# Substitutions in a minibinder against a putative chitinase

The target was a putative chitinase from the Bacteroidota/Chlorobiota group.

Target sequence: MITKEILKSICPRTRLITVAQYVSSLNLFMANFEISTPLRIRHFIAQLAHESGSFQYVREIASGNAYEGRKDLGNVNAGDGVKFKGRGLIQITGRANYEKCSLALFGDRRLLDNPELLELPDNAVKSAAWFWQSHGLNALADKDDIRAITKRINGGYNGLVDRMAFYDIAKTSI

Starting binder sequence: MITFREFIDRLVALVREAERNGGRVSPDLRRRAEELARSYPRLEPVRIPAFGFNALDELLAAA

Co-folded model of the target and the binder:
Amino acid sequence: MITKEILKSICPRTRLITVAQYVSSLNLFMANFEISTPLRIRHFIAQLAHESGSFQYVREIASGNAYEGRKDLGNVNAGDGVKFKGRGLIQITGRANYEKCSLALFGDRRLLDNPELLELPDNAVKSAAWFWQSHGLNALADKDDIRAITKRINGGYNGLVDRMAFYDIAKTSI
Amino acid sequence: MITFREFIDRLVALVREAERNGGRVSPDLRRRAEELARSYPRLEPVRIPAFGFNALDELLAAA
Repeated sequence: MITKEILKSICPRTRLITVAQYVSSLNLFMANFEISTPLRIRHFIAQLAHESGSFQYVREIASGNAYEGRKDLGNVNAGDGVKFKGRGLIQITGRANYEKCSLALFGDRRLLDNPELLELPDNAVKSAAWFWQSHGLNALADKDDIRAITKRINGGYNGLVDRMAFYDIAKTSI
Repeated sequence: MITFREFIDRLVALVREAERNGGRVSPDLRRRAEELARSYPRLEPVRIPAFGFNALDELLAAA
């Protein structure tokens, strides 16, 4: 179980009220997606902290124009890049990923019609936990392999120093 | 050079300023965006840019 005080210690520049809004959802969905050992929880929280700007942002700051026409993201309709820009605590990006996420979380395609639903606290957390489990990240966390985890989330090692800093703090509290 | 966290904080402030100005990027805002870009050189990434870099590119293109 994590607390708002634990999240605040990991993300000291973020207001307590901001991190607190995720606590119930984090504890619920971490349990549901088997993110249930200290090692798995530390890695999960550290990556989410990095990807969300310390739990401050659940929508990509940019417009999404950089994703227009990206066939690897399924952005085949005009406006898809903007419509399906990164959302949630782990930044689900692209029409194909939004569809996959929607079916997994809700059994329907509601996220294609209303992508902003991923910005709601429960959905921001649930999509992150689903992404984590569906990409085999628990197994990499069990090996304590932050580089492999980063590669699978990012496609490279961007922000590795920042992710490691969050992880080091998480080890003191979790 | 600045940390990634400082980069993101400064970037968000510039984006919010542009939003308050109707999306316009004044010469001063552009100058600060250029200084920020030099303060945290783009490290790598190719497929999906690291969080924030798309927003920086948009600020620089708008000026």

All structures and outcomes described here were computed, and none was confirmed by experiment.

## The binder's loop and third helix

The first variant carried isoleucine in place of Val12, valine in place of Pro45, serine in place of Ile48 and glycine in place of Asn54. Val12 had rested against target Tyr57 and Ile48 against target Tyr67 and Thr93, while Asn54 had hydrogen-bonded to target Glu60 and Tyr67; Pro45 had no consistent partner. Introduced into the starting design, these substitutions produced a large loss in predicted binding. The binder could no longer be placed reliably. Removing two neighbouring contacts with target Tyr67 was a plausible cause, although no substitution was isolated.

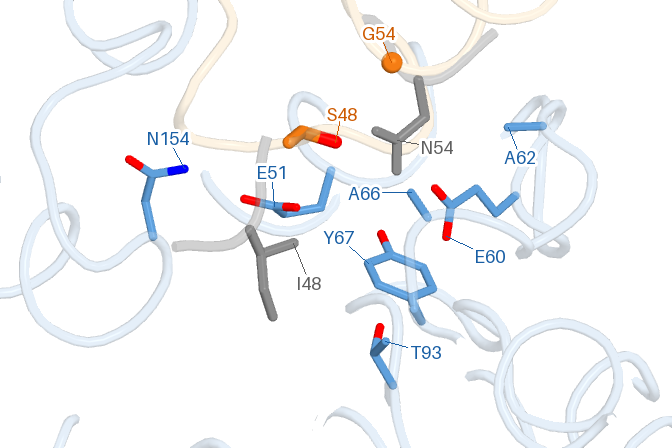
Serine in place of Ile48 and glycine in place of Asn54, overlaid on the earlier pose near target Glu60, Tyr67 and Thr93, with old side chains gray, new ones orange and target residues blue. Throughout, dashed lines are the polar contacts of just the one model drawn; only those that persist from model to model count as bonds in the text.

Aspartate in place of Glu58 shortened a third-helix side chain that had lain against target Ala62 and Ser63, hydrogen-bonding to both the backbone and side chain of the serine. In this variant, the binder's predicted hold was weaker. No dependable pose emerged, but since the charge was conserved, reach probably mattered.

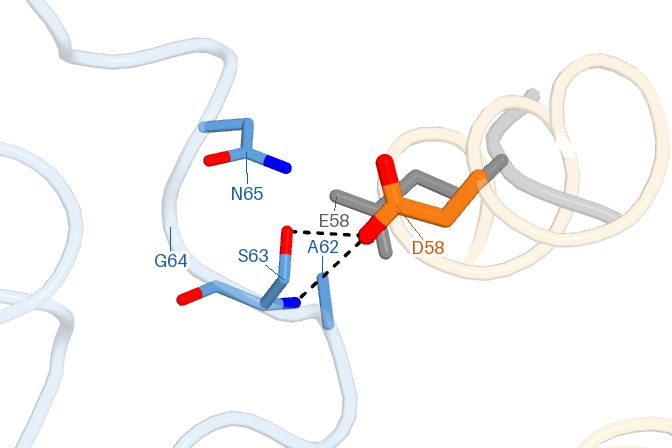
Aspartate in place of Glu58, beside target Ala62 and Ser63.

## The first helix near target Arg13

Glycine in place of Glu6 removed a side chain that had only grazed target Arg13. Adding it was predicted to make binding no different, and the starting design remained the incumbent. The glycine made no lasting contact, suggesting that the original one had contributed little.

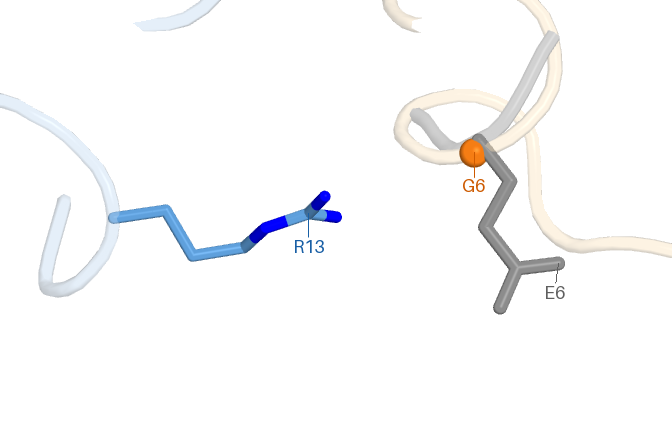
Glycine in place of Glu6, near target Arg13.

Asparagine in place of Asp9 neutralised a residue that had formed a salt bridge with target Arg13. With this amide engineered in, the target was expected to find the binder an essentially unchanged partner, and aspartate was retained. Asn9 merely brushed target Gln56. The bridge was apparently dispensable, as ion pairs competing with water often are.

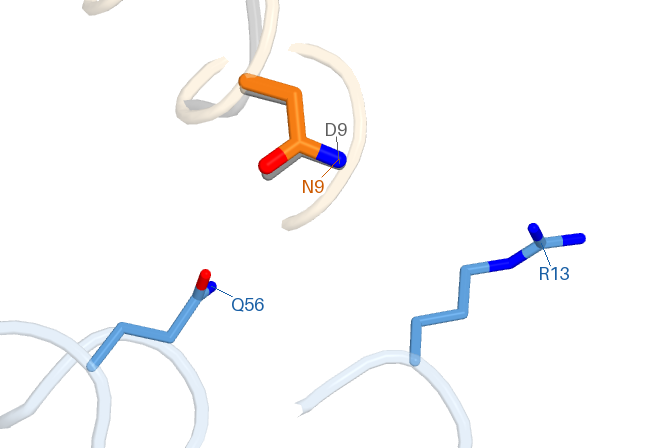
Asparagine in place of Asp9, with target Arg13 and Gln56.

## The loop near target Asn158 and the first two helices

Threonine in place of Leu43 put a hydroxyl at a loop position that had scarcely reached target Asn158. Judged against the incumbent, the variant's modelled hold was firmer, and it was carried forward. Thr43 hydrogen-bonded to target Asn158, whose amide probably suited a polar partner. Elsewhere, binder Ile8 and Leu11 settled against target Tyr57 and Ile61 respectively, while binder Val15 and Phe51 left Ile61 and binder Ala50 left Asn158.

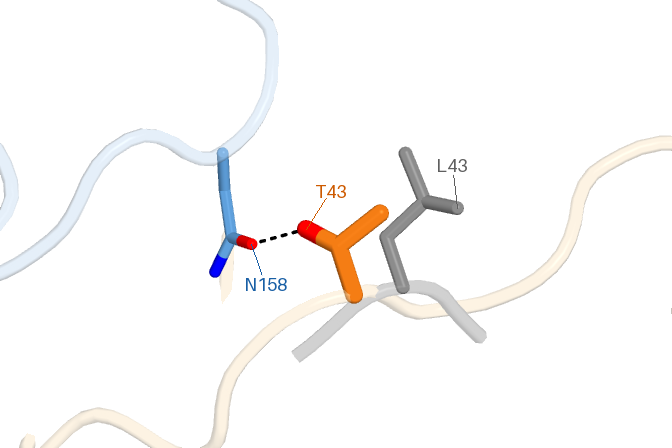
Threonine in place of Leu43, beside target Asn158.

The next variant combined histidine in place of Phe4, leucine in place of Ile8, glutamate in place of Arg16 and glutamate in place of Thr43. Phe4 had contacted target His50 and Asp162, Ile8 target Tyr57, and Thr43 target Asn158; Arg16 had no regular partner. Together the substitutions produced a gain in predicted binding, and all four passed into the incumbent.

His4 kept the phenylalanine's partners, Leu8 touched the target only lightly, and Glu16 remained unengaged. Glu43 lay against target Asn158 and hydrogen-bonded to the backbone of target Gly159, while binder Arg5 gained a bond to target Gln56. A carboxylate is a good acceptor for a backbone amide and may have helped, but the credit could not be apportioned.

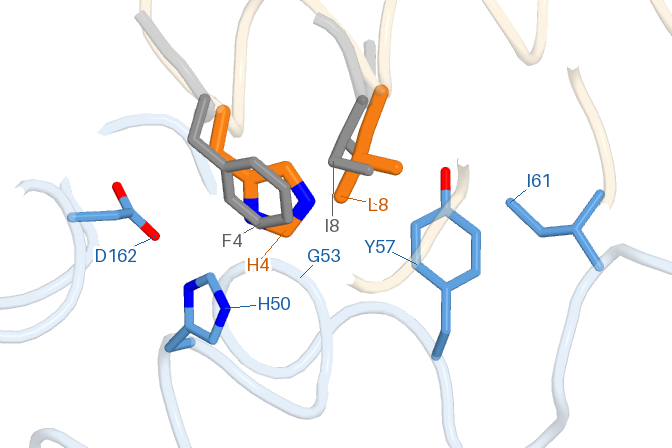
Histidine in place of Phe4 and leucine in place of Ile8, with target His50, Tyr57, Ile61 and Asp162.

Lysine in place of Arg30 altered a second-helix position with no persistent target contact. In this variant, the computed hold was about the same, and arginine stayed. Lysine likewise found no partner, as might be expected of a conservative exchange away from the interface.

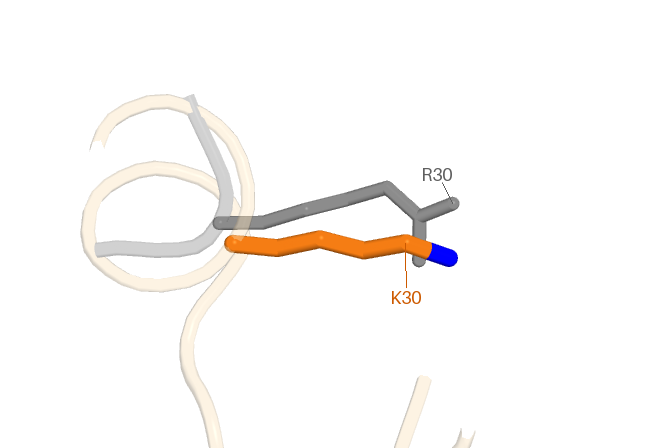
Lysine in place of Arg30, with no target residue near enough to be drawn.

Asparagine in place of Val46 made polar a loop residue that had leaned on target Asn158. Adding it was predicted to make binding much weaker. Asn46 hydrogen-bonded to target Asn154 and the first helix gained contacts, but binder Ile48 lost its packing against target Tyr67. The new bond may have drawn the loop out of a more useful arrangement.

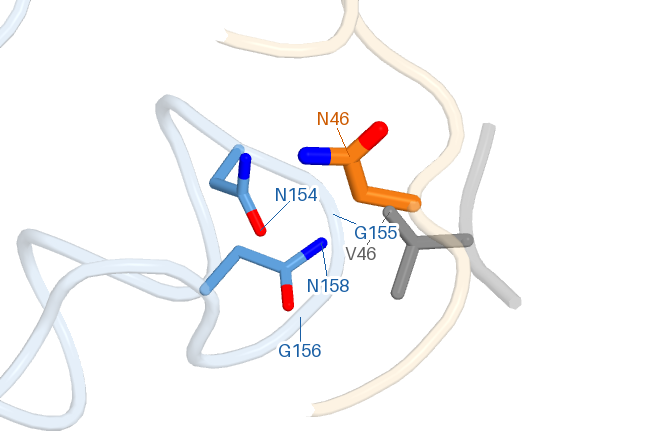
Asparagine in place of Val46, near target Asn154 and Asn158.

## Charged side chains across the interface

Another variant carried threonine in place of Arg5, glutamate in place of Arg47, isoleucine in place of Phe51 and glutamine in place of Glu58. Arg5 had hydrogen-bonded to target Thr14, Gln56 and the Arg13 backbone, and Arg47 had paired with target Asp72 while lying near target Arg70. Phe51 had sat among target Tyr57, Glu60, Ile61 and Gln91, and Glu58 had bonded to target Ser63. With these substitutions, the target was expected to find the binder a looser partner.

Thr5 bonded to target Ser54 instead, and Glu47 bridged to target Arg70 but faced Asp72, exchanging one repulsion for another. Ile51 lost target Tyr57 and Ile61, and Gln58 lost the bonds to Ser63. Any of these changes might have outweighed the hydrogen bonds newly made by binder Asp9.

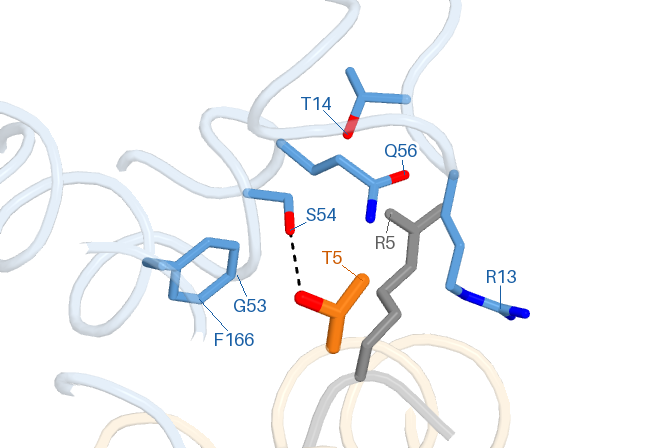
Threonine in place of Arg5, among target Arg13, Thr14, Ser54 and Gln56.

Aspartate in place of Arg5 was then combined with serine in place of Val12, phenylalanine in place of Val46 and glycine in place of Asn54. On the target, Arg5 had engaged Arg13, Thr14 and Gln56, the valines Tyr57 and Asn158, and the asparagine Glu60 and Tyr67. Judged against the incumbent, the predicted hold was far looser. No trustworthy pose was available to explain this. Gly54 had also appeared in the first variant, which cast suspicion on it without isolating its effect.

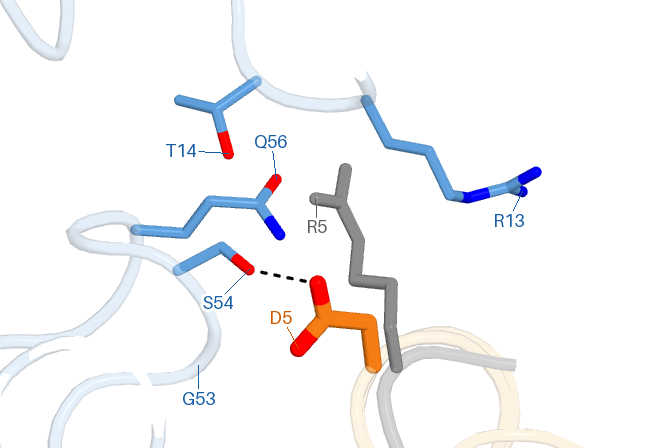
Aspartate in place of Arg5, near target Arg13, Thr14 and Gln56.

Aspartate in place of Glu43 shortened the side chain that met target Asn158 and the Gly159 backbone. Introduced into the incumbent, it produced a large loss in computed binding. Both contacts persisted, so they did not explain the result; perhaps the shorter residue maintained them only with strain.

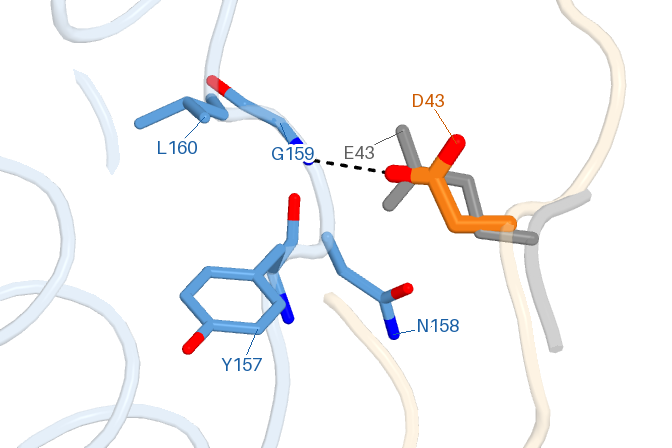
Aspartate in place of Glu43, beside target Asn158 and Gly159.

Lysine in place of Glu58 reversed the charge lying against target Ala62 and Ser63. In this variant, the modelled hold was far weaker. The binder's placement became uncertain. Lysine cannot accept hydrogen bonds, and the results with aspartate and glutamine were also consistent with a need for a carboxylate at glutamate's reach.

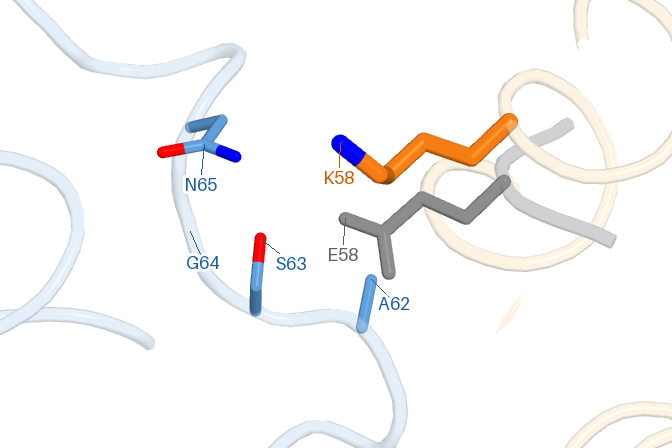
Lysine in place of Glu58, beside target Ala62 and Ser63.

## The surface around target His50, Tyr57 and Tyr67, and the facing loop

Methionine in place of Phe51 exchanged a rigid ring for a flexible chain amid target Tyr57, Glu60, Ile61 and Gln91. Adding it was predicted to make binding tighter, and this variant became the incumbent. Met51 kept all those partners except Glu60, and may have conformed better to the surface while staying hydrophobic. The first helix also adjusted: binder Asp9 bonded to target Tyr57, binder Arg5 moved its backbone-directed bond from target Arg13 to Gly53, and binder His4 left target Asp162.

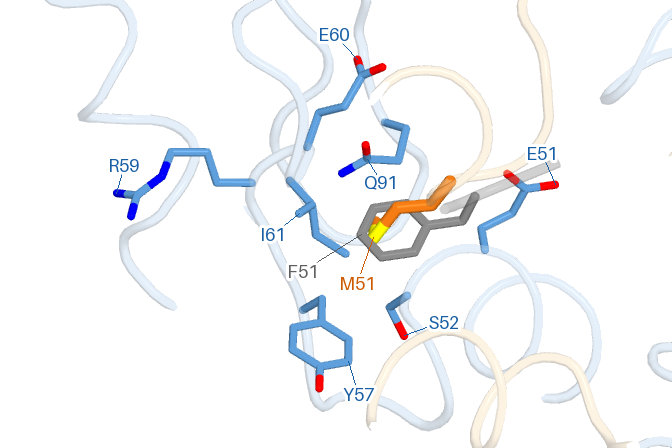
Methionine in place of Phe51, among target Tyr57, Glu60, Ile61 and Gln91.

Phenylalanine in place of His4 restored the starting residue at a position resting on target His50. With this reversion, the target was expected to find the binder a much looser partner. Phe4 contacted target His50 and Asp162, while binder Arg5 abandoned target Arg13 and Thr14 for Phe166 and a salt bridge with Asp162. Histidine's value may therefore have lain partly in how it let the neighbouring arginine sit.

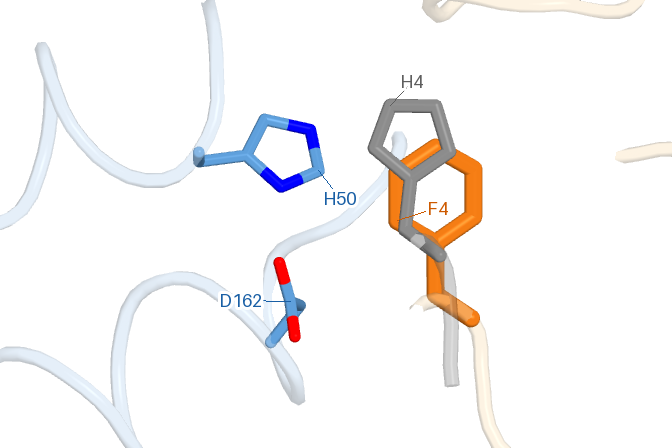
Phenylalanine in place of His4, with target His50 and Asp162.

Phenylalanine in place of Val46 enlarged a loop residue that by then only skimmed target Asn154, Gly155, Gly156 and Asn158. Judged against the incumbent, the computed hold was far looser. The ring made only glancing contact with Asn158, which offered little explanation. Since asparagine had also fared badly, compact, branched valine may have served to shape the loop.

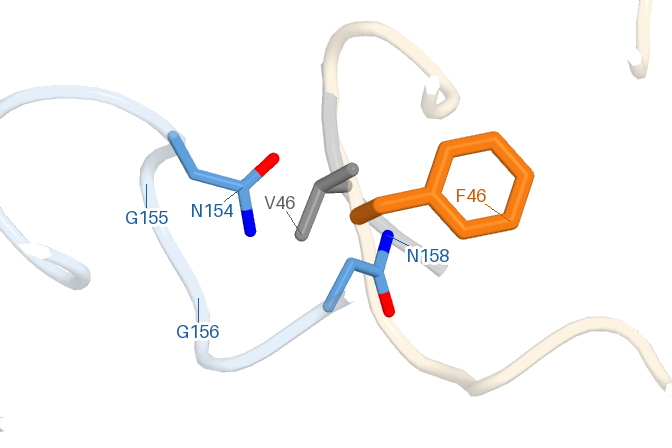
Phenylalanine in place of Val46, near target Asn154, Gly155, Gly156 and Asn158.

Arginine in place of Asn54 replaced the third-helix amide that bonded to target Glu60 and Tyr67. Introduced into the incumbent, it produced a large loss in predicted binding. Arg54 lay against target Ala66 and Tyr67, made neither bond, and approached the positive charge of target Arg70. Lost bonding and repulsion probably both contributed.

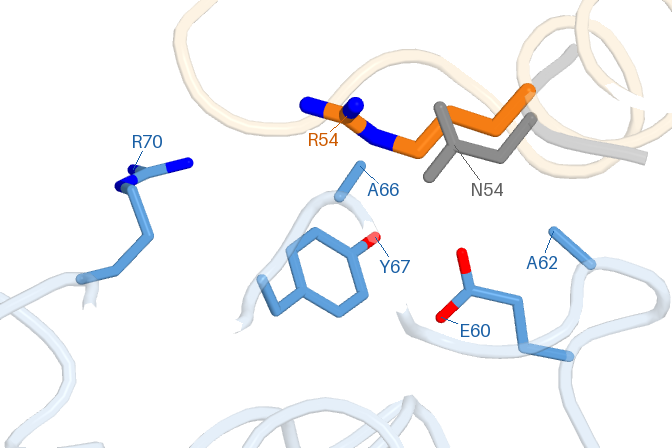
Arginine in place of Asn54, among target Glu60, Ala66, Tyr67 and Arg70.

A further variant joined arginine in place of Leu8, valine in place of Leu29, aspartate in place of Glu43 and phenylalanine in place of Met51. Leu8 had touched target Tyr57, Glu43 target Asn158 and Gly159, and Met51 target Tyr57, Ile61 and Gln91; Leu29, in the second helix, had no stable target contact. In this variant, the predicted hold was far weaker. Arg8 gained a bond to target Ser54, but Asp43 lost its bond to Gly159, Phe51 missed Gln91, and binder Arg5 lost bonds to target Thr14 and Gly53. Asp43 and Phe51 had each been inferior in single comparisons and probably contributed.

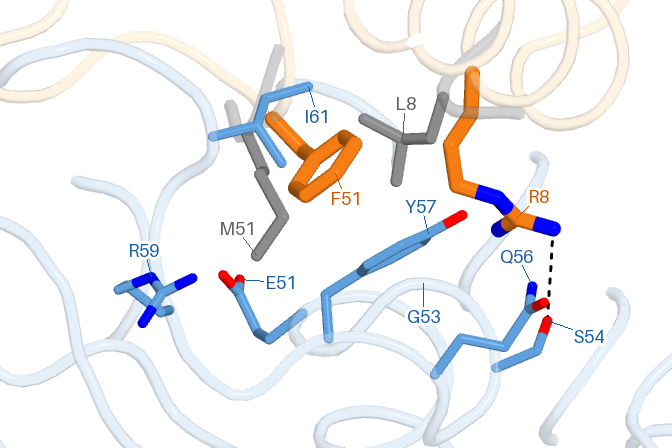
Phenylalanine in place of Met51 and arginine in place of Leu8, with target Gly53, Ser54, Tyr57 and Ile61.

## The interface as a whole

The best design was the incumbent established by Met51, which also carried His4, Leu8, Glu16 and Glu43. It was predicted to bind far better than the starting design, with a confidently modelled interface.

Final binder sequence: MITHREFLDRLVALVEEAERNGGRVSPDLRRRAEELARSYPREEPVRIPAMGFNALDELLAAA

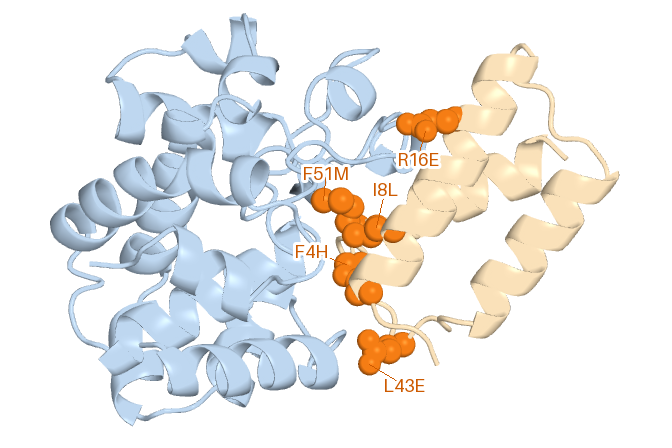
The final complex, with the target pale blue, the binder pale orange and the side chains differing from the start as orange spheres.

The predictions favored hydrophobic packing flanked by precisely sized polar groups. Binder Met51, Leu8, Val12 and Ala55 covered the patch formed by target Tyr57 and Ile61, and binder Ile48 covered target Tyr67 and Thr93. Around them, the preferred binder residues were glutamate at 43 for the target Gly159 backbone, glutamate at 58 for target Ser63, asparagine at 54 for target Glu60 and Tyr67, and valine at 46. Histidine was favored at 4, against target His50, with binder Arg5 directed toward target Thr14 and Gln56.

The predictions disfavored shortening either glutamate, placing a positive charge at 54 or 58, putting asparagine or phenylalanine at 46, and restoring phenylalanine at 4 or 51. The substitutions tried at binder positions 6, 9 and 30 mattered little. A new hydrogen bond or salt bridge was no guarantee of better predicted binding when established contacts were lost along the way.